Target, an Enterococcus iron chaperone: MDAYLHAQPLARQEILTKVRQLIRQGAPEAIEKISYGMPTFWQGENVVHFANFKHHLGFYPTPEAISHFANQLTDYKTSKGAVQFPYSQAIPYELIGDITRWKVAQMEKK

Starting nanobody, numbered sequentially: QVQLQESGGGLVQAGGSLRLSCAASGNTSNISIMGWYRQAPGKEREFVAAIDYDGNTIYADSVKGRFTISRDNAKNTVYLQMNSLKPEDTAVYYCASNDEKYWGQGTQVTVSS

Modelled complex:
């Protein structure tokens, strides 16, 4: 994960580091790894992925999470298992943390 | 359940091109990210390229600029256009979906010098 972050444009590294930290706080027992070439948090299965794109942060918390948080995601482009957070807007760090905590809670009920 | 079927592998000379396909079938309603990995003899499987449902793409540094991943959501199919092929690209190429839960059987790509 560190190698991925250090390979990103310097202007994005601060944002991506904060996203990493908020996801880690929401998934404190998850292992950091790379899946699909993306930063990934794994706890028996993949919890979330995120990636830097030119104009947006890609966040991939699975289709179930996108459906559950739909009312809080109305200002963003969403698709199957994905939401795009444009860098032209403030990144919603608390929402990312909330989605991550919810995802971990669902996985632990299994 | 999701089944993935790769096709399009073969033998090609260095500098040549191939196009791989991966068709998904079964319960495809929750497929989001699809990706390509490859495994050369005696090496660990490595990431090649991935694409999300919206067409956002990620490439390994070793293939960037030479390979292009694309998808047709109506057909649940992902493609890998491989140009400027090198002997180092020789491997079995695997398609993956659903957070690497499902994998195809692989298709052999052999690049001769």
């Amino acid at each position: 994960m560190d190698a991925y972050l250090h390979a990103q444009p310097l202007a994005r590294q601060e944002i991506l580091t904060k996203v990493r930290q908020l996801i880690r706080q929401g998934a404190p027992e998850a292992i950091e790894k790379i899946s699909y070439g993306m930063p990934t948090f794994w706890q028996g299965e993949n919890v979330v992925h995120f990636a830097n794109f030119k104009h947006h942060l890609g966040f991939y918390p699975t289709p179930e999470a996108i459906s559950h948080f739909a009312n809080q995601l109305t200002d963003y482009k969403t698709s199957k298992g994905a939401v795009q957070f444009p860098y032209s807007q403030a990144i919603p760090y608390e929402l990312i943390g909330d989605i991550t905590r919810w995802k971990v809670a669902q996985m632990e009920k299994k | 359940q999701v089944q993935l079927q790769e096709s399009g592998g073969g033998l090609v000379q260095a500098g040549g091109s191939l196009r791989l396909s991966c068709a998904a079938s079964g319960n495809t309603s929750n497929i989001s990210i699809m990706g390509w990995y490859r495994q050369a003899p005696g090496k660990e499987r490595e990431f090649v390229a991935a694409i999300d449902y919206d067409g956002n793409t990620i490439y390994a540094d070793s293939v960037k600029g030479r390979f292009t991943i694309s998808r047709d959501n109506a057909k649940n199919t992902v493609y890998l256009q491989m140009n400027s092929l090198k002997p180092e690209d020789t491997a079995v190429y695997y398609c993956a979906s659903n957070d690497e839960k499902y994998w195809g059987q692989g298709t052999q790509v052999t690049v001769s010098s």

The site comprised target strand residues including M38, H49 and Y60, and loop residues including Y36, N46, F53 and K80. Binder I33, Y37, F47, A50 and E100 surrounded target Y36, while binder D52 hydrogen-bonded to target Y60. All structures and outcomes here came from prediction, not from measurement.

## Mutant 1

Our model suggested that I58V+N98S enhanced recognition of the target. In CDR2, the smaller valine kept isoleucine's contacts with target G37, M38 and F53, and binder I33 now reached target M38. CDR3 position 98 only grazed target Y36 with either side chain. The contacts did not clearly explain the gain, but this became the running best.

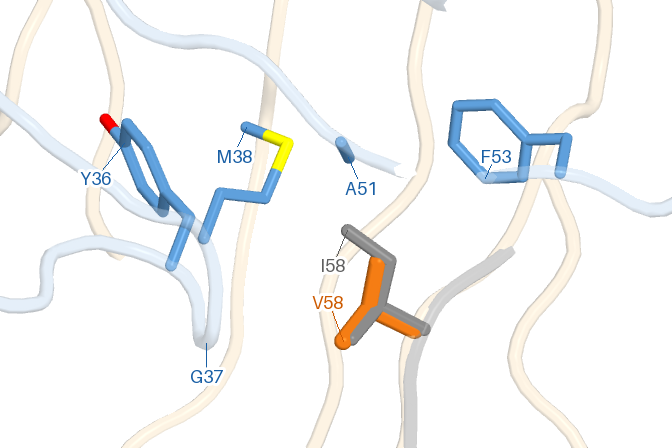
I58V near target G37, M38 and F53, with the old side chain gray, the new orange and target residues blue. Only one of the repeated predictions is pictured each time, with dashes for its possible hydrogen bonds; the discussion ignores those that don't recur across predictions.

## Mutant 2

With I33W+D54K introduced, the predicted verdict was severe impairment. CDR1 tryptophan kept target Y36, M38 and Y60 but exchanged H49 for F53. In CDR2, lysine still touched target S79 but lost aspartate's hydrogen bonds to S79 and Q84. The bulky indole may have fitted poorly, though either substitution could have been responsible.

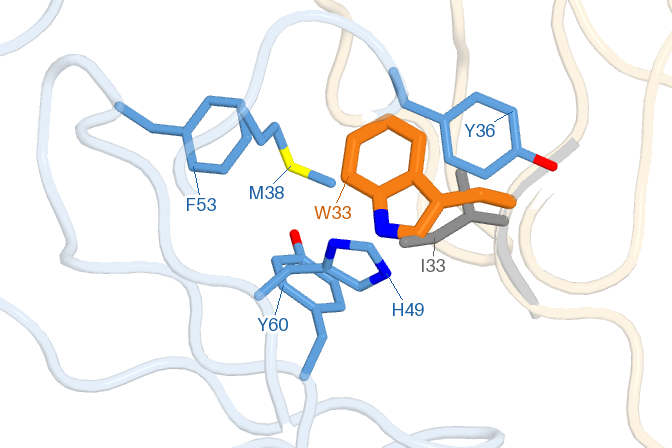
I33W among target Y36, M38, H49, F53 and Y60.

## Mutant 3

N30D+V58E diminished predicted affinity versus the running best. CDR1 position 30 stayed against target P63, but E58 lost target G37 and F53, keeping only M38. A carboxylate is costly to strip of water and probably suited this nonpolar patch poorly.

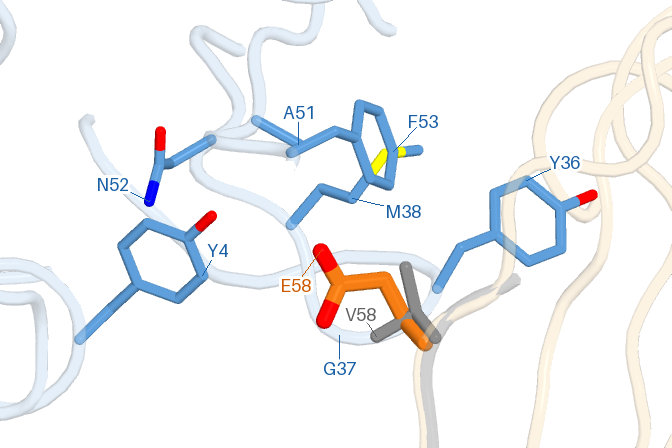
V58E near target G37, M38 and F53.

## Mutant 4

When the binder carried I31P+A50E, its predicted affinity fell sharply, and no reliable complex emerged. CDR2 A50 had rested against target Y36, where a long, charged side chain might not fit. CDR1 I31 had only brushed target K80, but proline could have distorted the loop.

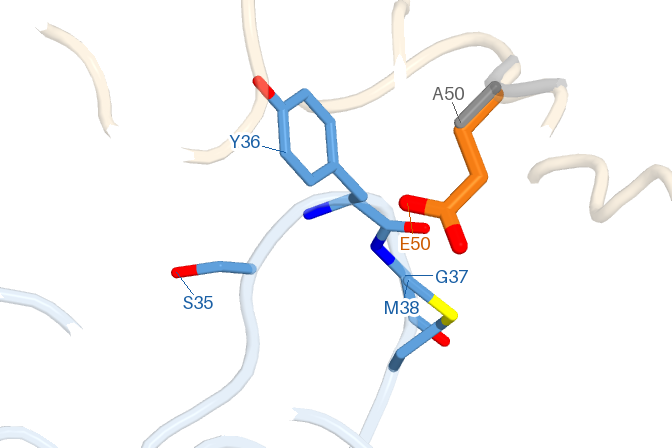
A50E near target Y36 and G37, with the mutant laid onto the earlier pose.

## Mutant 5

The N56W+V58L mutant was predicted to bind far less avidly than the running best. CDR2 tryptophan kept asparagine's contact with target F53 and added H56. Leucine lost target G37, however, and binder I33 lost target M38. Both side chains grew, perhaps crowding this region.

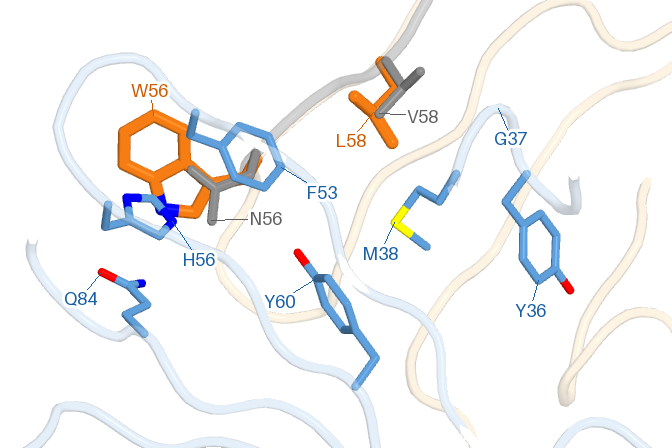
N56W and V58L near target G37, M38, F53 and H56.

## Mutant 6

With S32T+D52L, the modelled association deteriorated. CDR1 threonine touched target P63 and K80 but lost serine's hydrogen bond to the K80 backbone. CDR2 leucine lay against target M38 and Y60 but could not hydrogen-bond to Y60. Binder D54 took over that bond, while binder I33 lost target M38 and Y60. The new contacts apparently did not compensate.

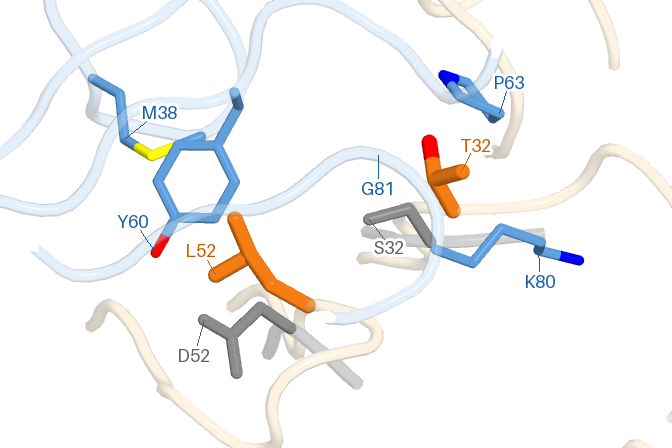
S32T and D52L near target M38, Y60, P63 and K80.

## Mutant 7

Our model suggested that S32A+V58E hindered recognition. Alanine, lacking a hydroxyl, gave up the bond to the target K80 backbone and touched G81 instead. E58 kept target M38 and F53 but again lost G37. Both substitutions echoed earlier setbacks, so neither could be singled out.

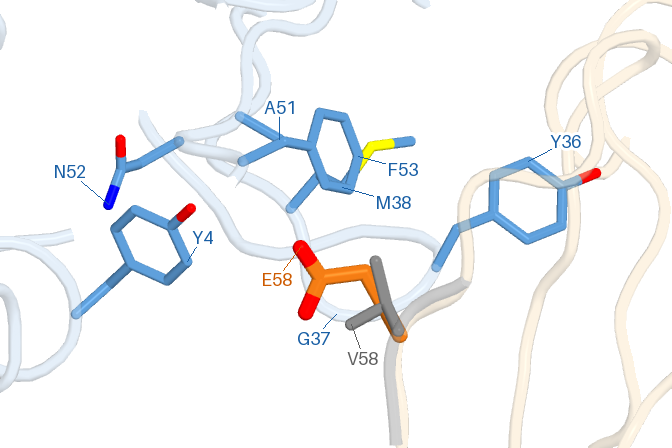
V58E beside target G37, M38 and F53.

## Mutant 8

For I31D+D99E, the predicted verdict was improvement. In CDR3, the longer glutamate kept aspartate's hydrogen bonds to target Y36, N46 and H49, added a side-chain bond to N46 and reached T62. Position 31 still only brushed target K80, and binder S29 lost its bond to that residue. Glutamate's reach was a plausible explanation, though aspartate near a lysine might also have helped. This became the running best.

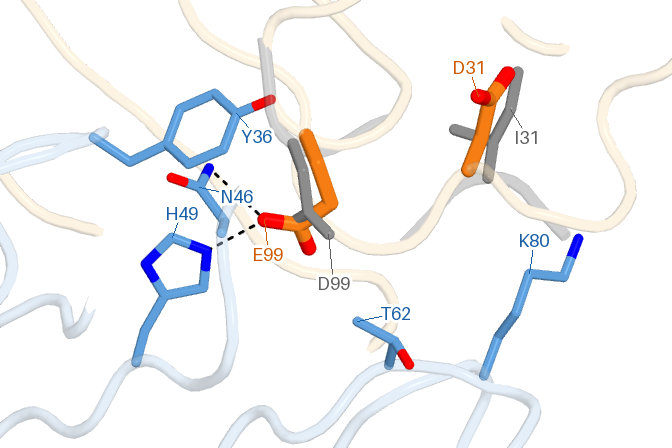
I31D and D99E with target Y36, N46, H49, T62 and K80.

## Mutant 9

D54S+N56T improved predicted affinity over the running best. Serine gave up the hydrogen bonds to target S79 and Q84, showing that they were dispensable here, while threonine stayed against target F53. Elsewhere, binder S29 regained its bond to target K80, binder S32 met target P63, and binder E100 bonded to target N46. Subtle repositioning may explain the gain. Both substitutions were carried forward.

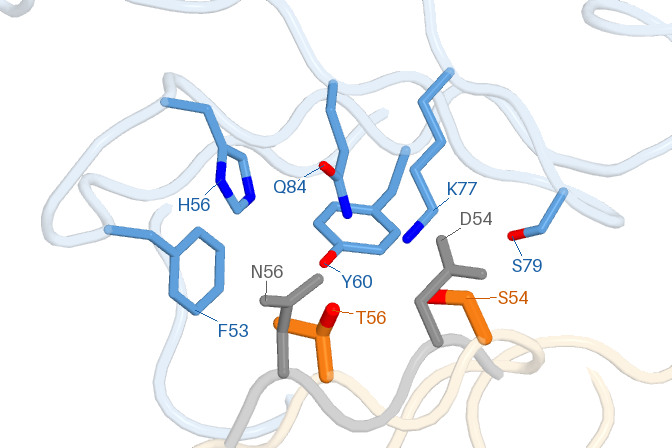
D54S and N56T near target F53, S79 and Q84.

## Mutant 10

When the binder carried S29D+E99P, its predicted affinity fell. Proline has neither a carboxylate nor a backbone NH, and it lost glutamate's bonds to target N46 and H49, merely resting against N46. Binder E100 lost its N46 bond too, and CDR1 D29 lacked serine's backbone bond to target K80. Either region's losses could have mattered.

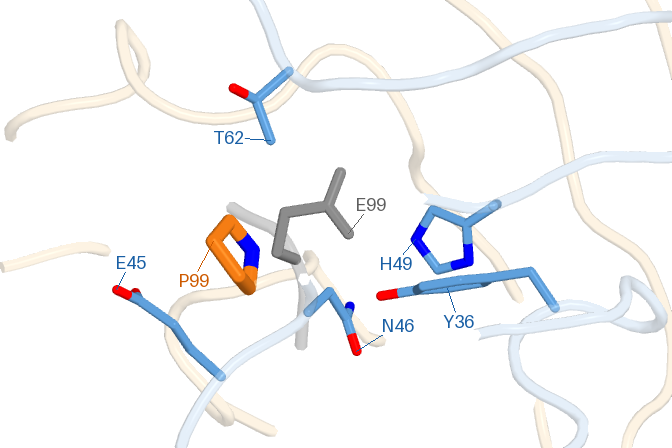
E99P near target N46, H49 and T62.

## Mutant 11

The I33Y+D52Y mutant was expected to bind much less avidly than the running best. The nanobody adopted a different pose, with both tyrosines against target R101 and A105, and Y52 bonded to the target G26 backbone. Two added rings probably could not fit where the original residues had met target Y36 and Y60.

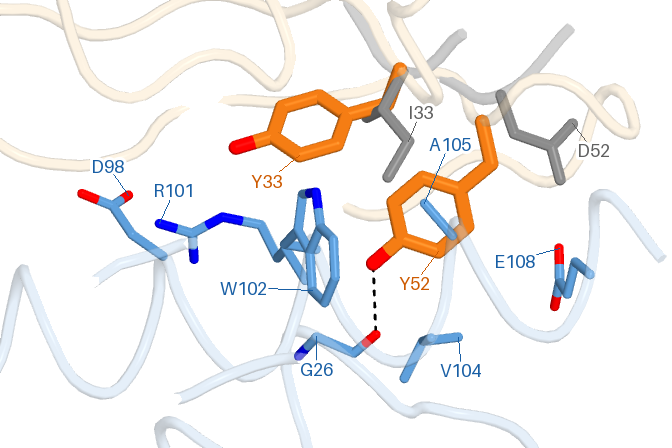
I33Y and D52Y near target G26, R101, W102 and A105, with the old binder laid onto the new pose.

## Mutant 12

With I33E+E100T, the modelled association deteriorated badly, leaving no trustworthy pose. Glutamate replaced a hydrophobic side chain that had lain against target Y36 and Y60. In CDR3, threonine was probably too short to reproduce E100's bonds to target S35 and N46.

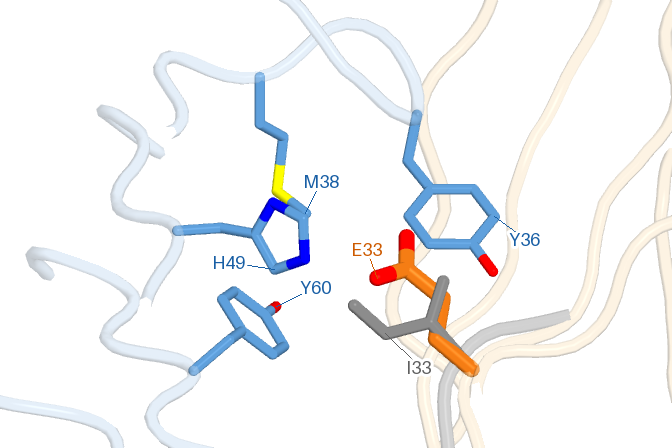
I33E near target Y36 and Y60, with the mutant laid onto the earlier pose.

## Mutant 13

Our model suggested that T56A+E99R strongly hindered recognition. Alanine still touched target F53. Arginine made backbone bonds to target Y36 and N46 but lost glutamate's side-chain bonds to N46 and H49, and binder E100 also lost its N46 bond. This polar cluster seemed to prefer a hydrogen-bond acceptor to a long, positively charged donor.

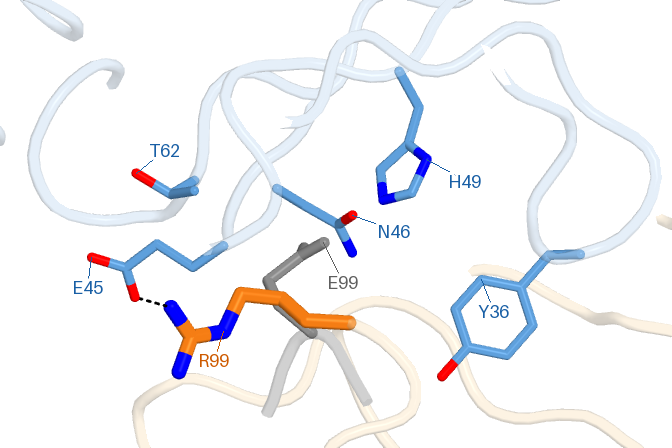
E99R near target Y36, N46, H49 and T62.

## Mutant 14

With I33F+S54L introduced, the predicted verdict was heavy impairment. Phenylalanine added target M38 to Y36 and Y60, and leucine pressed against target T78, S79 and Q84, where serine had made little contact. Yet the bonds from binder S29 to target K80 and binder E100 to target N46 disappeared. The extra bulk may have shifted the binder.

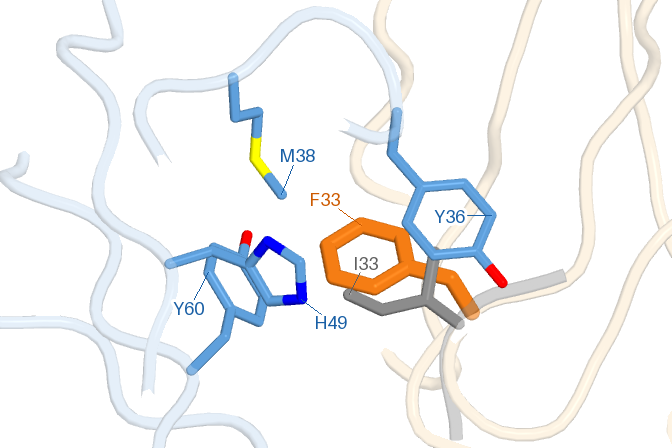
I33F among target Y36, M38, H49 and Y60.

## Mutant 15

D31I+E99D, which restored both starting residues, diminished predicted affinity. Position 31 again only grazed target K80. The shorter aspartate touched target N46 but lost the bonds to N46 and H49 and the contact with T62. This supported the importance of glutamate's length, without separating it from position 31.

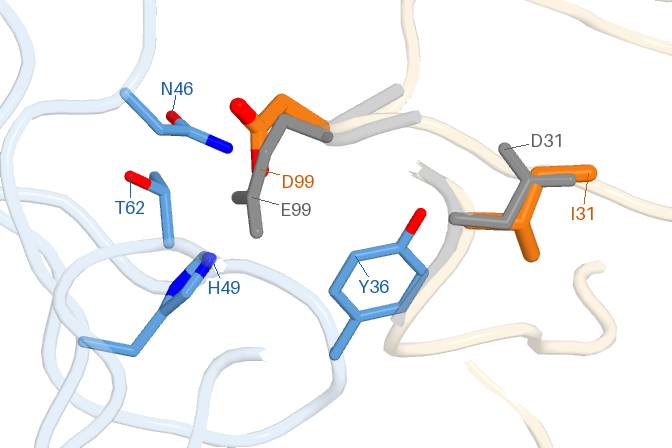
D31I and E99D, with target Y36, N46, H49 and T62.

## Mutant 16

When the binder carried G35D+K101Y, its predicted affinity fell steeply, and the complex could not be modelled with confidence. CDR3 tyrosine lacked the charge for lysine's salt bridge with target E45. CDR1 G35 had just grazed target Y36, and aspartate may have crowded that ring.

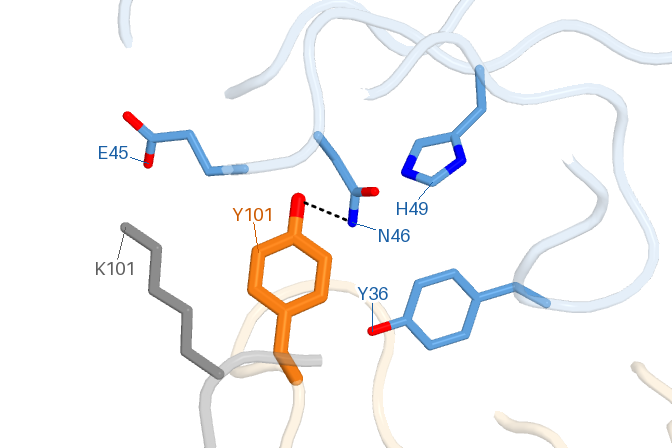
K101Y near target Y36, E45, N46 and H49.

## The final design

Mutant 9 was the overall best. It carried I31D+D54S+N56T+I58V+N98S+D99E and was predicted to bind far better than the starting nanobody, with a confidently modelled interface.

Final sequence: QVQLQESGGGLVQAGGSLRLSCAASGNTSNDSIMGWYRQAPGKEREFVAAIDYSGTTVYADSVKGRFTISRDNAKNTVYLQMNSLKPEDTAVYYCASSEEKYWGQGTQVTVSS

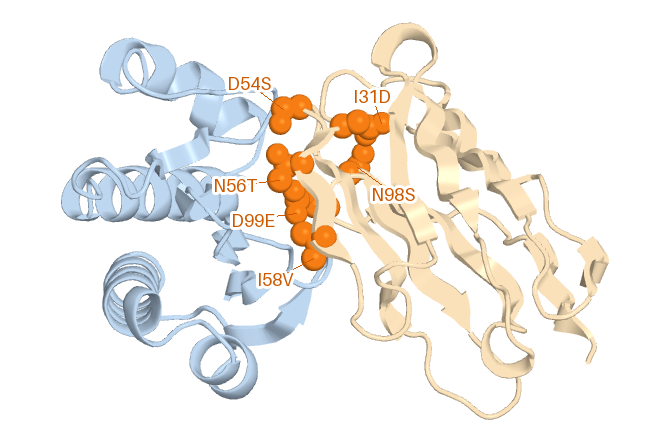
The final complex, with the target pale blue, the binder pale orange and side chains differing from the start as orange spheres.

Because substitutions came in pairs, preferences at single positions remained inferences. Around target Y36 and Y60, the predictions favored compact binder residues: hydrophobic I33, small G35 and A50, and D52 to hydrogen-bond with Y60. Binder Y37 and F47 also lined Y36 but were never varied. Valine at binder position 58 suited target G37, M38 and F53, with modest S54 and T56 nearby.

At the polar contacts, the predictions favored long acidic side chains, binder E99 and E100, for target S35, N46 and H49. They also favored a positive K101 opposite target E45 and the hydroxyl of binder S32 for the target K80 backbone. They argued against aromatics at binder position 33, acids at 33, 35, 50 or 58, bulk at 54 or 56, and shortening E99 or reversing its charge.